How does a nanobody grip a helical surface where exposed aromatic and aliphatic side chains lie among charged and polar ones? It has to cover the greasy parts without stranding the polar groups. The target here is an ankyrin repeat domain-containing protein from Burkholderia.

Target sequence: MHDAILEDGSEIFEKVLSWYSSRGVVDDPDINGITPLSSALKFGKVERVERLIDSGANMLSVASNGVTPIKQALYCLEGEDVAISELDVLFKKGIAVSSSEIQDLVESAVFLGKKKVSKWIEDNVRLG

Starting nanobody: QVQLVESGGGLVQAGDSLTLSCAASGRTSGIKIAGWFRQHPGKEREFVASIDVDDGTTYYADSVKGRFTISRDDVKNMVYLQMNSLKPEDTAVYYCAAAVALEIGGDYWPQIYWGQGTQVTVSS

Predicted complex (target, then binder):
Amino acid sequence: MHDAILEDGSEIFEKVLSWYSSRGVVDDPDINGITPLSSALKFGKVERVERLIDSGANMLSVASNGVTPIKQALYCLEGEDVAISELDVLFKKGIAVSSSEIQDLVESAVFLGKKKVSKWIEDNVRLG
Amino acid sequence: QVQLVESGGGLVQAGDSLTLSCAASGRTSGIKIAGWFRQHPGKEREFVASIDVDDGTTYYADSVKGRFTISRDDVKNMVYLQMNSLKPEDTAVYYCAAAVALEIGGDYWPQIYWGQGTQVTVSS
């Protein structure tokens, strides 16, 4: 599953995703303990993040390094606009996070110098 | 992998100055950003200041701009927070933080490490 995250062709990704989803193993970590969702978030594969979630990936899973999907979106390598797109997907898919977790996310974004991300969270995220 | 130890906290009067120190040990070569957060009683931690290890760029929370200065000693792996013109609202536990680029499976994965905290109390 993880190698398919970085493949250029969406056809290959969808075939591998279908196989893993049908077996209930869409969250199975790689040899390093990294889940497919965390890998897609790190590398800014926004459409594949959405597809993984729709196929049953757990938005609250924790990678072996202790990083949650919402933090992994913040750590996206493709820049702040892509990180915002990933966060938007997570919130629109109904990720269950507390007000303290949202505040921690804002503070972490500021610490990392990601001002567009921190402003977007403050302007757009509502706690239920 | 990275251990952070704060020191220099204590009780001071409003208007006083105080310097906090953070000693980094372990695999410190991966540290990319170092900084300080603080936690007021009954509240979540909030950002105070940060410094980029490679180019020295600093950033400050609005509430401390002009009063606090962050600096780093690369040789000693130390990060300092000089706090001037302290106010009672600066009373908090101050935490050192480091953003580290960890290599896992040939790729870099960022992670934030935290210290244990040091208490700063500013009386009026």

Numbering runs sequentially along each chain, without an antibody scheme. Nothing is measured in a lab: every structure and every effect is a computed prediction. Each candidate mutates the baseline, meaning the best design so far.

Q: The binder's A34, in CDR1, grazes target F111, and its G105, in CDR3, grazes target N32. Which binds more tightly, the baseline or a candidate with A34S and G105R?

A: Neither; the predictions look equivalent. S34 still grazes F111, and R105 finds no steady partner. Salt bridges form to target R126 and K42, while binder F47 leaves F111 and binder Y108 loses its backbone hydrogen bond to K42. These changes may cancel, and the baseline stays.

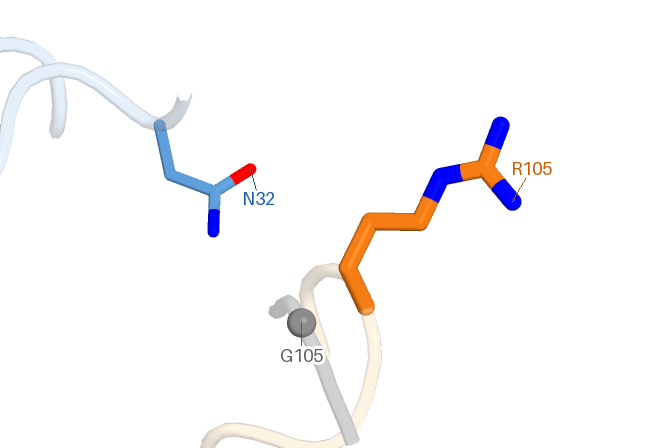
G105R beside target N32, with the old side chain gray, the new one orange and target residues blue. The close-ups each come from a single predicted structure, whose polar contacts are dashed; some don't hold up in repeat predictions, and the text doesn't count them.

Q: Binder A98, in CDR3, hardly reaches target F111. What's the binding verdict on A98S?

A: Indifferent, with no real change predicted. Serine makes the same glancing contact, so its hydroxyl apparently adds little. We keep alanine.

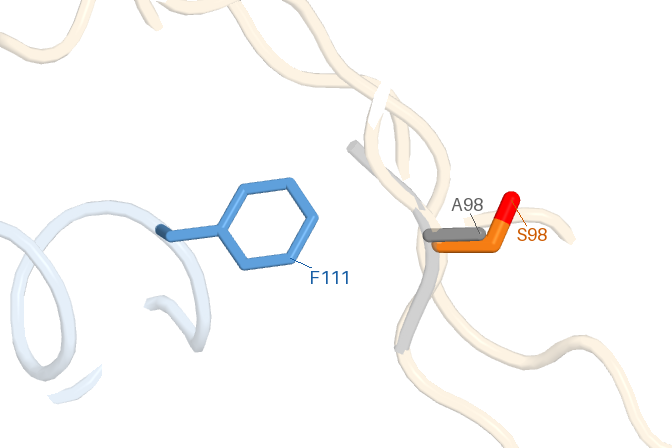
A98S beside target F111.

Q: In CDR3, W109 rests against target I34, S39, K42 and Q72, and I112 against target S108 and F111. Do W109Y and I112H together damage the interface?

A: Yes, predicted binding suffers, and we drop both. No reliable pose emerges. A smaller ring at 109 or a polar one at 112 could weaken the packing, but we cannot separate the two.

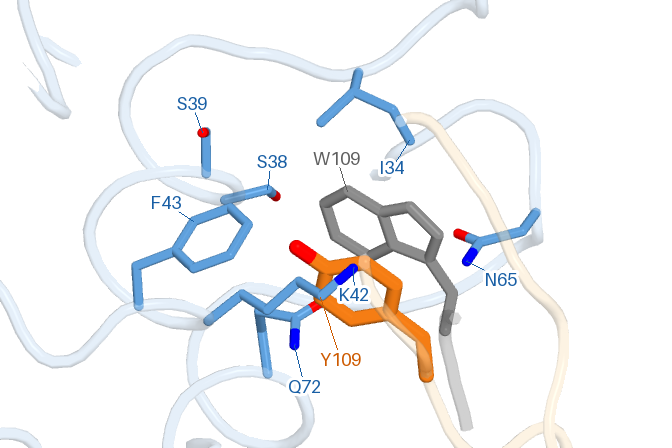
W109Y laid onto the baseline's pose, among target I34, S38, S39, K42, F43, N65 and Q72.

Q: Binder P110, also in CDR3, lies against target Y75. What is the net effect of P110Y with I112F, at the position touching target S108 and F111?

A: A predicted gain, making this the baseline. Both new rings keep the old contacts and reach target L112, plausibly covering more hydrophobic surface, though neither earns the credit alone. The pose shifts: binder S50 hydrogen-bonds to the backbone of target F111, binder Y59 meets target G113, and the backbone bond to target K42 passes from Y108 to G106. Contacts with target N32 and I34 are lost.

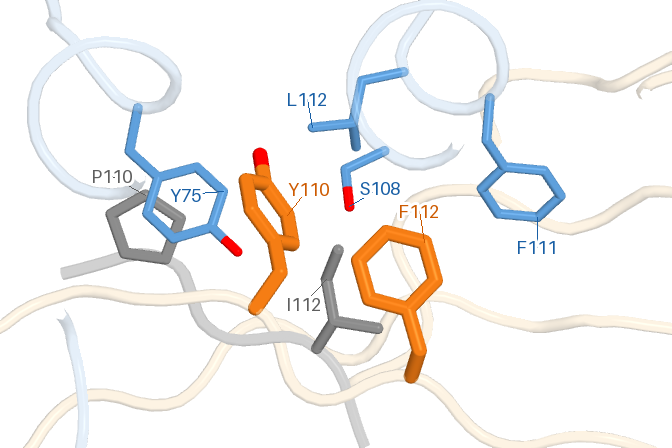
I112F and P110Y with target Y75, S108, F111 and L112.

Q: Binder A97, at the base of CDR3, sits against target F111. Which binds more tightly, the A97T candidate or the baseline?

A: They come out level in the prediction. Threonine keeps the contact, suggesting room for a small branch but no reward for it. Alanine stays.

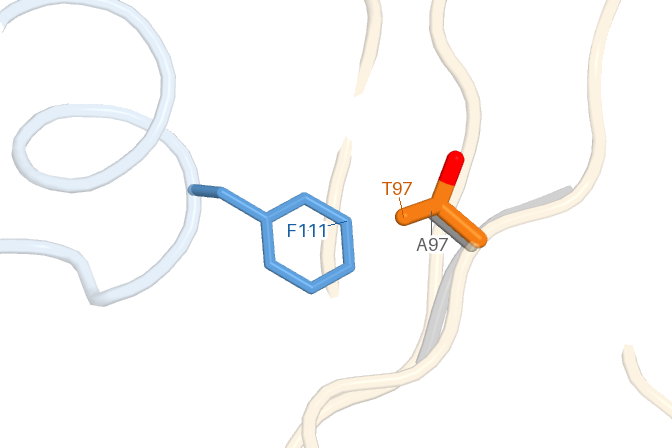
A97T beside target F111.

Q: Binder A97 touches target F111, and binder Y110 touches target Y75 and L112. What's the verdict on A97L with Y110H?

A: Unfavorable: far weaker predicted binding, so both go. The model settles on no pose. Leucine may crowd a space that accepts threonine, but the histidine could also be responsible.

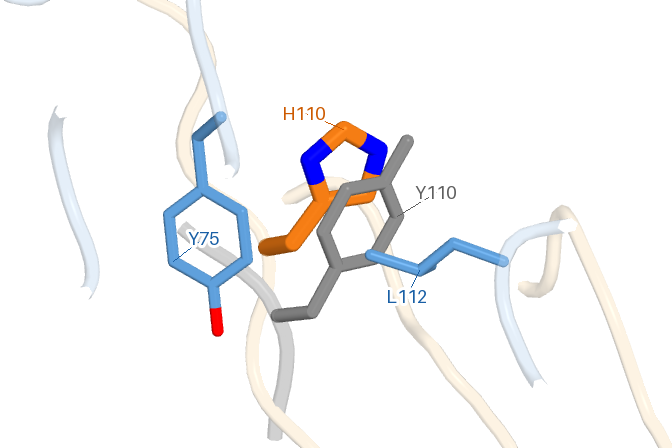
Y110H near target Y75 and L112.

Q: Binder F112 nestles against target S108, F111 and L112. Does F112H hurt the interface?

A: Yes, predicted binding falls sharply, with no dependable pose. This single mutation suggests that a smaller, polar ring suits the hydrophobic patch poorly, and it could help explain the earlier loss with W109Y and I112H. Phenylalanine stays.

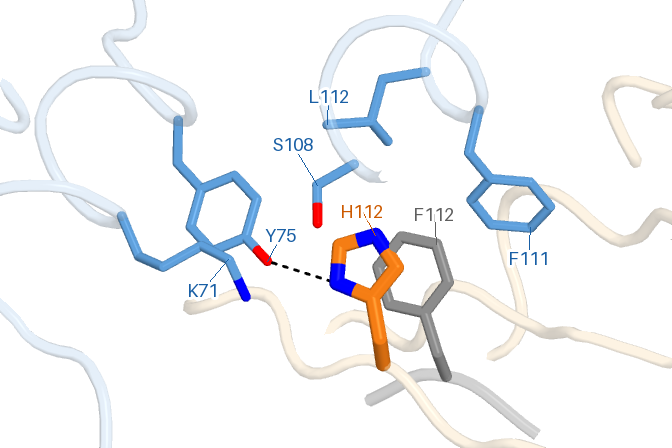
F112H among target K71, Y75, S108, F111 and L112.

Q: Binder G35, in CDR1, just brushes target F111, while binder F112 covers target S108, F111 and L112. What is the net effect of G35W with F112I?

A: A large predicted loss, and we discard the pair. The pose becomes uncertain. The starting design docks with isoleucine at 112, so suspicion leans toward the bulky tryptophan.

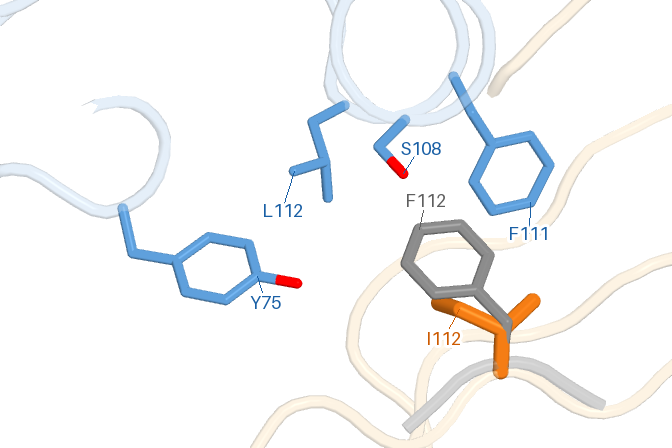
F112I laid onto the baseline's pose, with target Y75, S108, F111 and L112.

Q: Binder G105 skims target N32, and binder Y110 leans on target Y75 and L112. Which binds more tightly, the baseline or G105N with Y110W?

A: The baseline, by a wide predicted margin, so it stands. The candidate has no convincing pose. Tryptophan may be too large, or the loop may now need glycine's flexibility, although it accepted arginine there in the starting design.

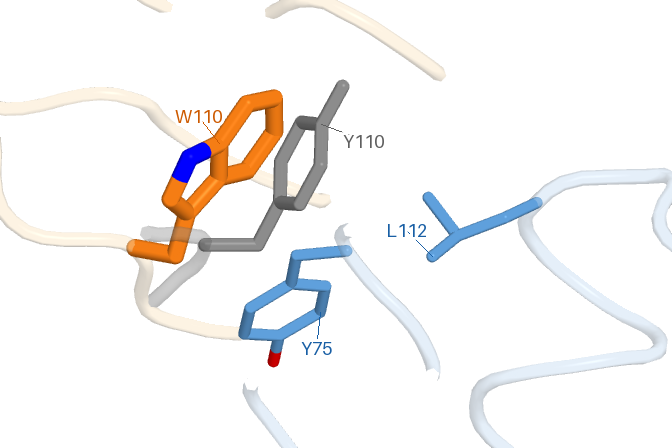
Y110W laid onto the baseline's pose, near target Y75 and L112.

Q: Binder G106, in CDR3, hydrogen-bonds through its backbone to target K42. What's the verdict on G106A?

A: Essentially no predicted change. The bond survives and the added methyl meets target F43, perhaps too small a contact to matter. We keep glycine.

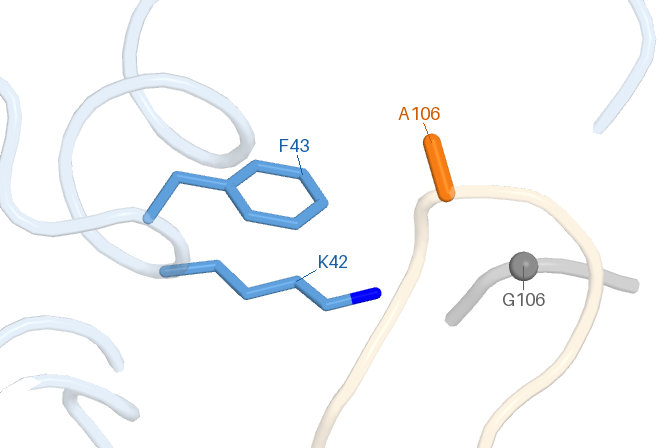
G106A with target K42 and F43.

Q: Binder Y110 contacts target Y75 and L112, and binder F112 contacts target S108, F111 and L112. Does moving a hydroxyl between them, with Y110F and F112Y, harm the interface?

A: Yes, severely in the prediction, and neither is kept. No trustworthy pose remains. A hydroxyl at 112 might be buried without a partner, which fits the dislike of polarity seen with histidine, but Y110F may contribute.

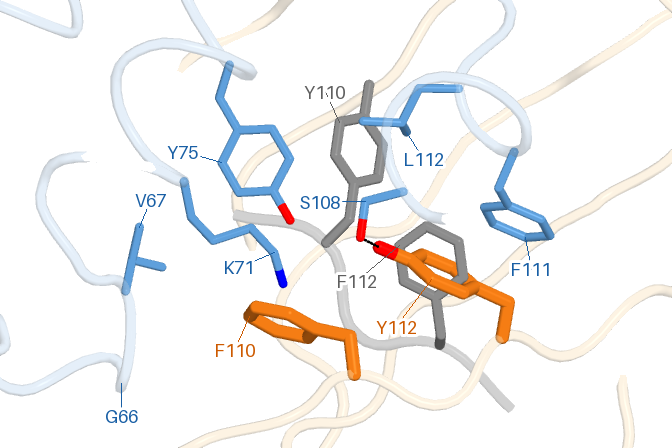
F112Y and Y110F among target G66, V67, K71, Y75, S108, F111 and L112.

Q: Return to binder G35 and its light touch on target F111. What is the net effect of G35W alone?

A: A large predicted loss, with no settled pose, so glycine stays. Tryptophan probably takes up space that F111 needs. It suffices to account for the earlier paired loss, leaving F112I unjudged.

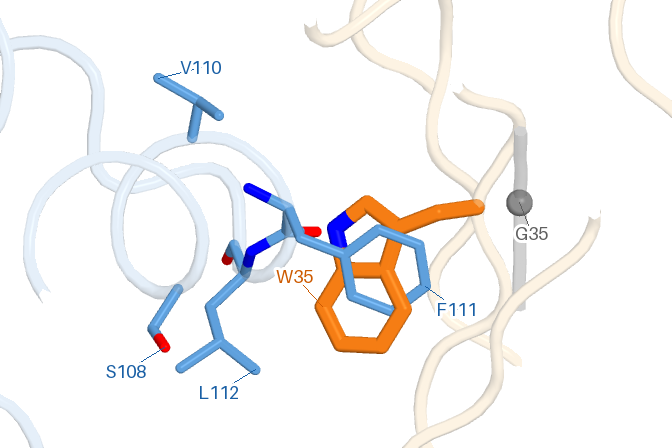
G35W laid onto the baseline's pose, with target S108, V110, F111 and L112.

Q: At that same glycine bordering target F111, which binds more tightly, G35F or the baseline?

A: The baseline is predicted far tighter and remains. Again the model cannot place the binder reliably. Even one ring seems too much, whether it obstructs the target or disturbs the nanobody's fold.

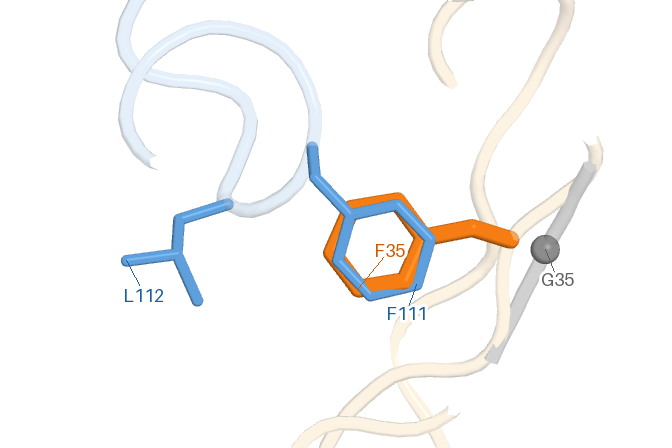
G35F laid onto the baseline's pose, near target F111 and L112.

Q: Binder I33, in CDR1, presses on target F111 and L112. What's the verdict on I33V?

A: Favorable: stronger predicted binding, and a new baseline. Valine touches the same residues, so the contacts don't explain the gain. Being one carbon shorter may ease the fit.

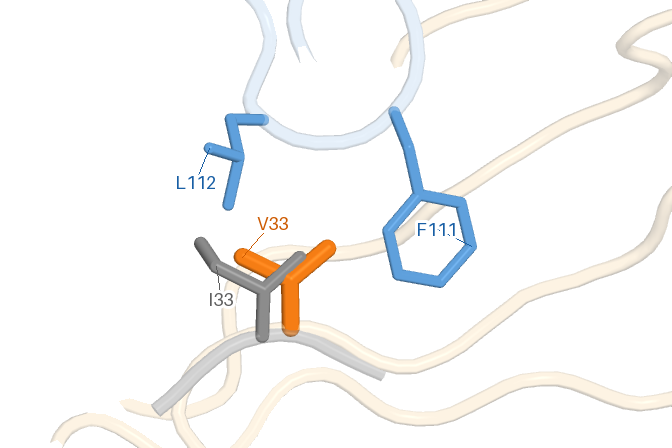
I33V with target F111 and L112.

Q: Binder E103, in CDR3, makes only glancing contact with target K42. Does E103P damage the interface?

A: No, it is predicted to help, and we carry it forward. Proline has no steady target contact, so it may act by stiffening the loop. Binder I104 regains target N32, and in the framework E44 meets target S100 while F47 makes a backbone hydrogen bond to target E107. In exchange, the binder loses R45's salt bridge to E107, A99's contact with F111 and G105's backbone bond to N32.

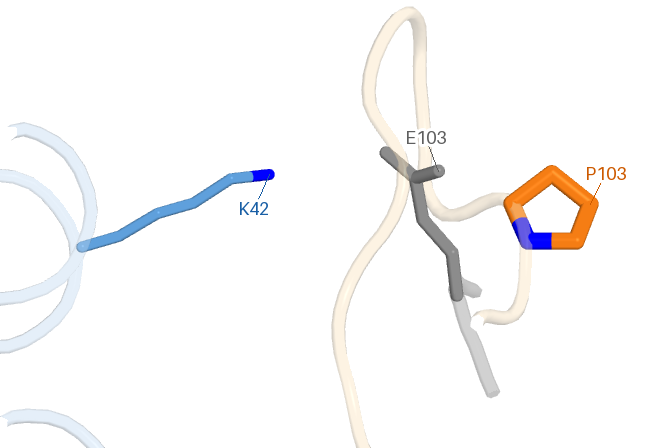
E103P near target K42.

Q: Binder L102, in CDR3, has no steady target contact, and binder Y110 now rests only on target Y75. What is the net effect of L102V with Y110E?

A: A predicted gain, so both join the baseline. V102 stays clear of the target, E110 still lies against Y75, and binder Q111 loses its packing and hydrogen bond with target N65. The contacts explain little, and neither mutation is isolated. Position 110 evidently need not be aromatic.

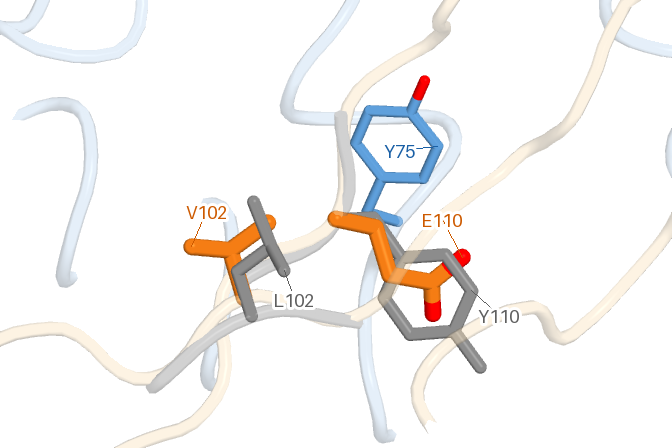
Y110E and L102V, with target Y75.

This candidate is the best overall, with a confidently modelled interface and far better predicted binding than the start. It carries I33V, L102V, E103P, P110E and I112F.

Final nanobody: QVQLVESGGGLVQAGDSLTLSCAASGRTSGIKVAGWFRQHPGKEREFVASIDVDDGTTYYADSVKGRFTISRDDVKNMVYLQMNSLKPEDTAVYYCAAAVAVPIGGDYWEQFYWGQGTQVTVSS

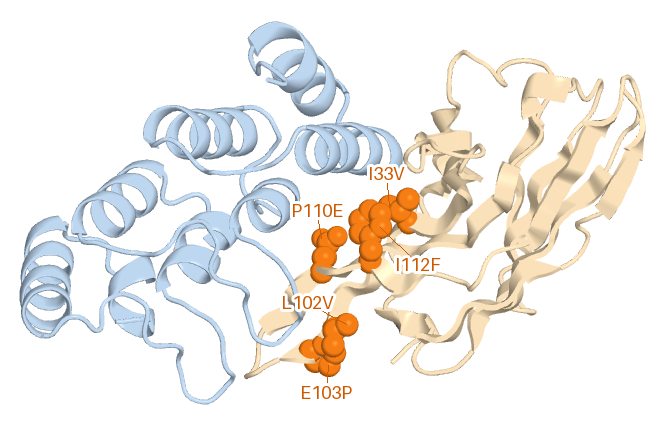
The final complex, with the target pale blue, the binder pale orange and side chains that differ from the start as orange spheres.

So what does this target want? The predictions favor a snug, largely hydrophobic pocket around target F111, built from binder V33, F37, F47, S50, A97 and F112. They favor valine over isoleucine at 33, a small residue at 97, and phenylalanine at 112, where it also reaches target Y75, S108 and L112.

Nearby, the favored design spreads W109's broad ring across target I34, S38, S39, K42 and Q72, and makes hydrogen bonds involving backbone atoms to target K42, E107 and F111. Proline suits binder position 103, while 110 can meet target Y75 with tyrosine or glutamate.

The predictions argue against aromatic bulk at binder position 35 and histidine at 112. Tyrosine at 112, leucine at 97 and replacing W109 deserve caution too, though each loses only in combination with another mutation.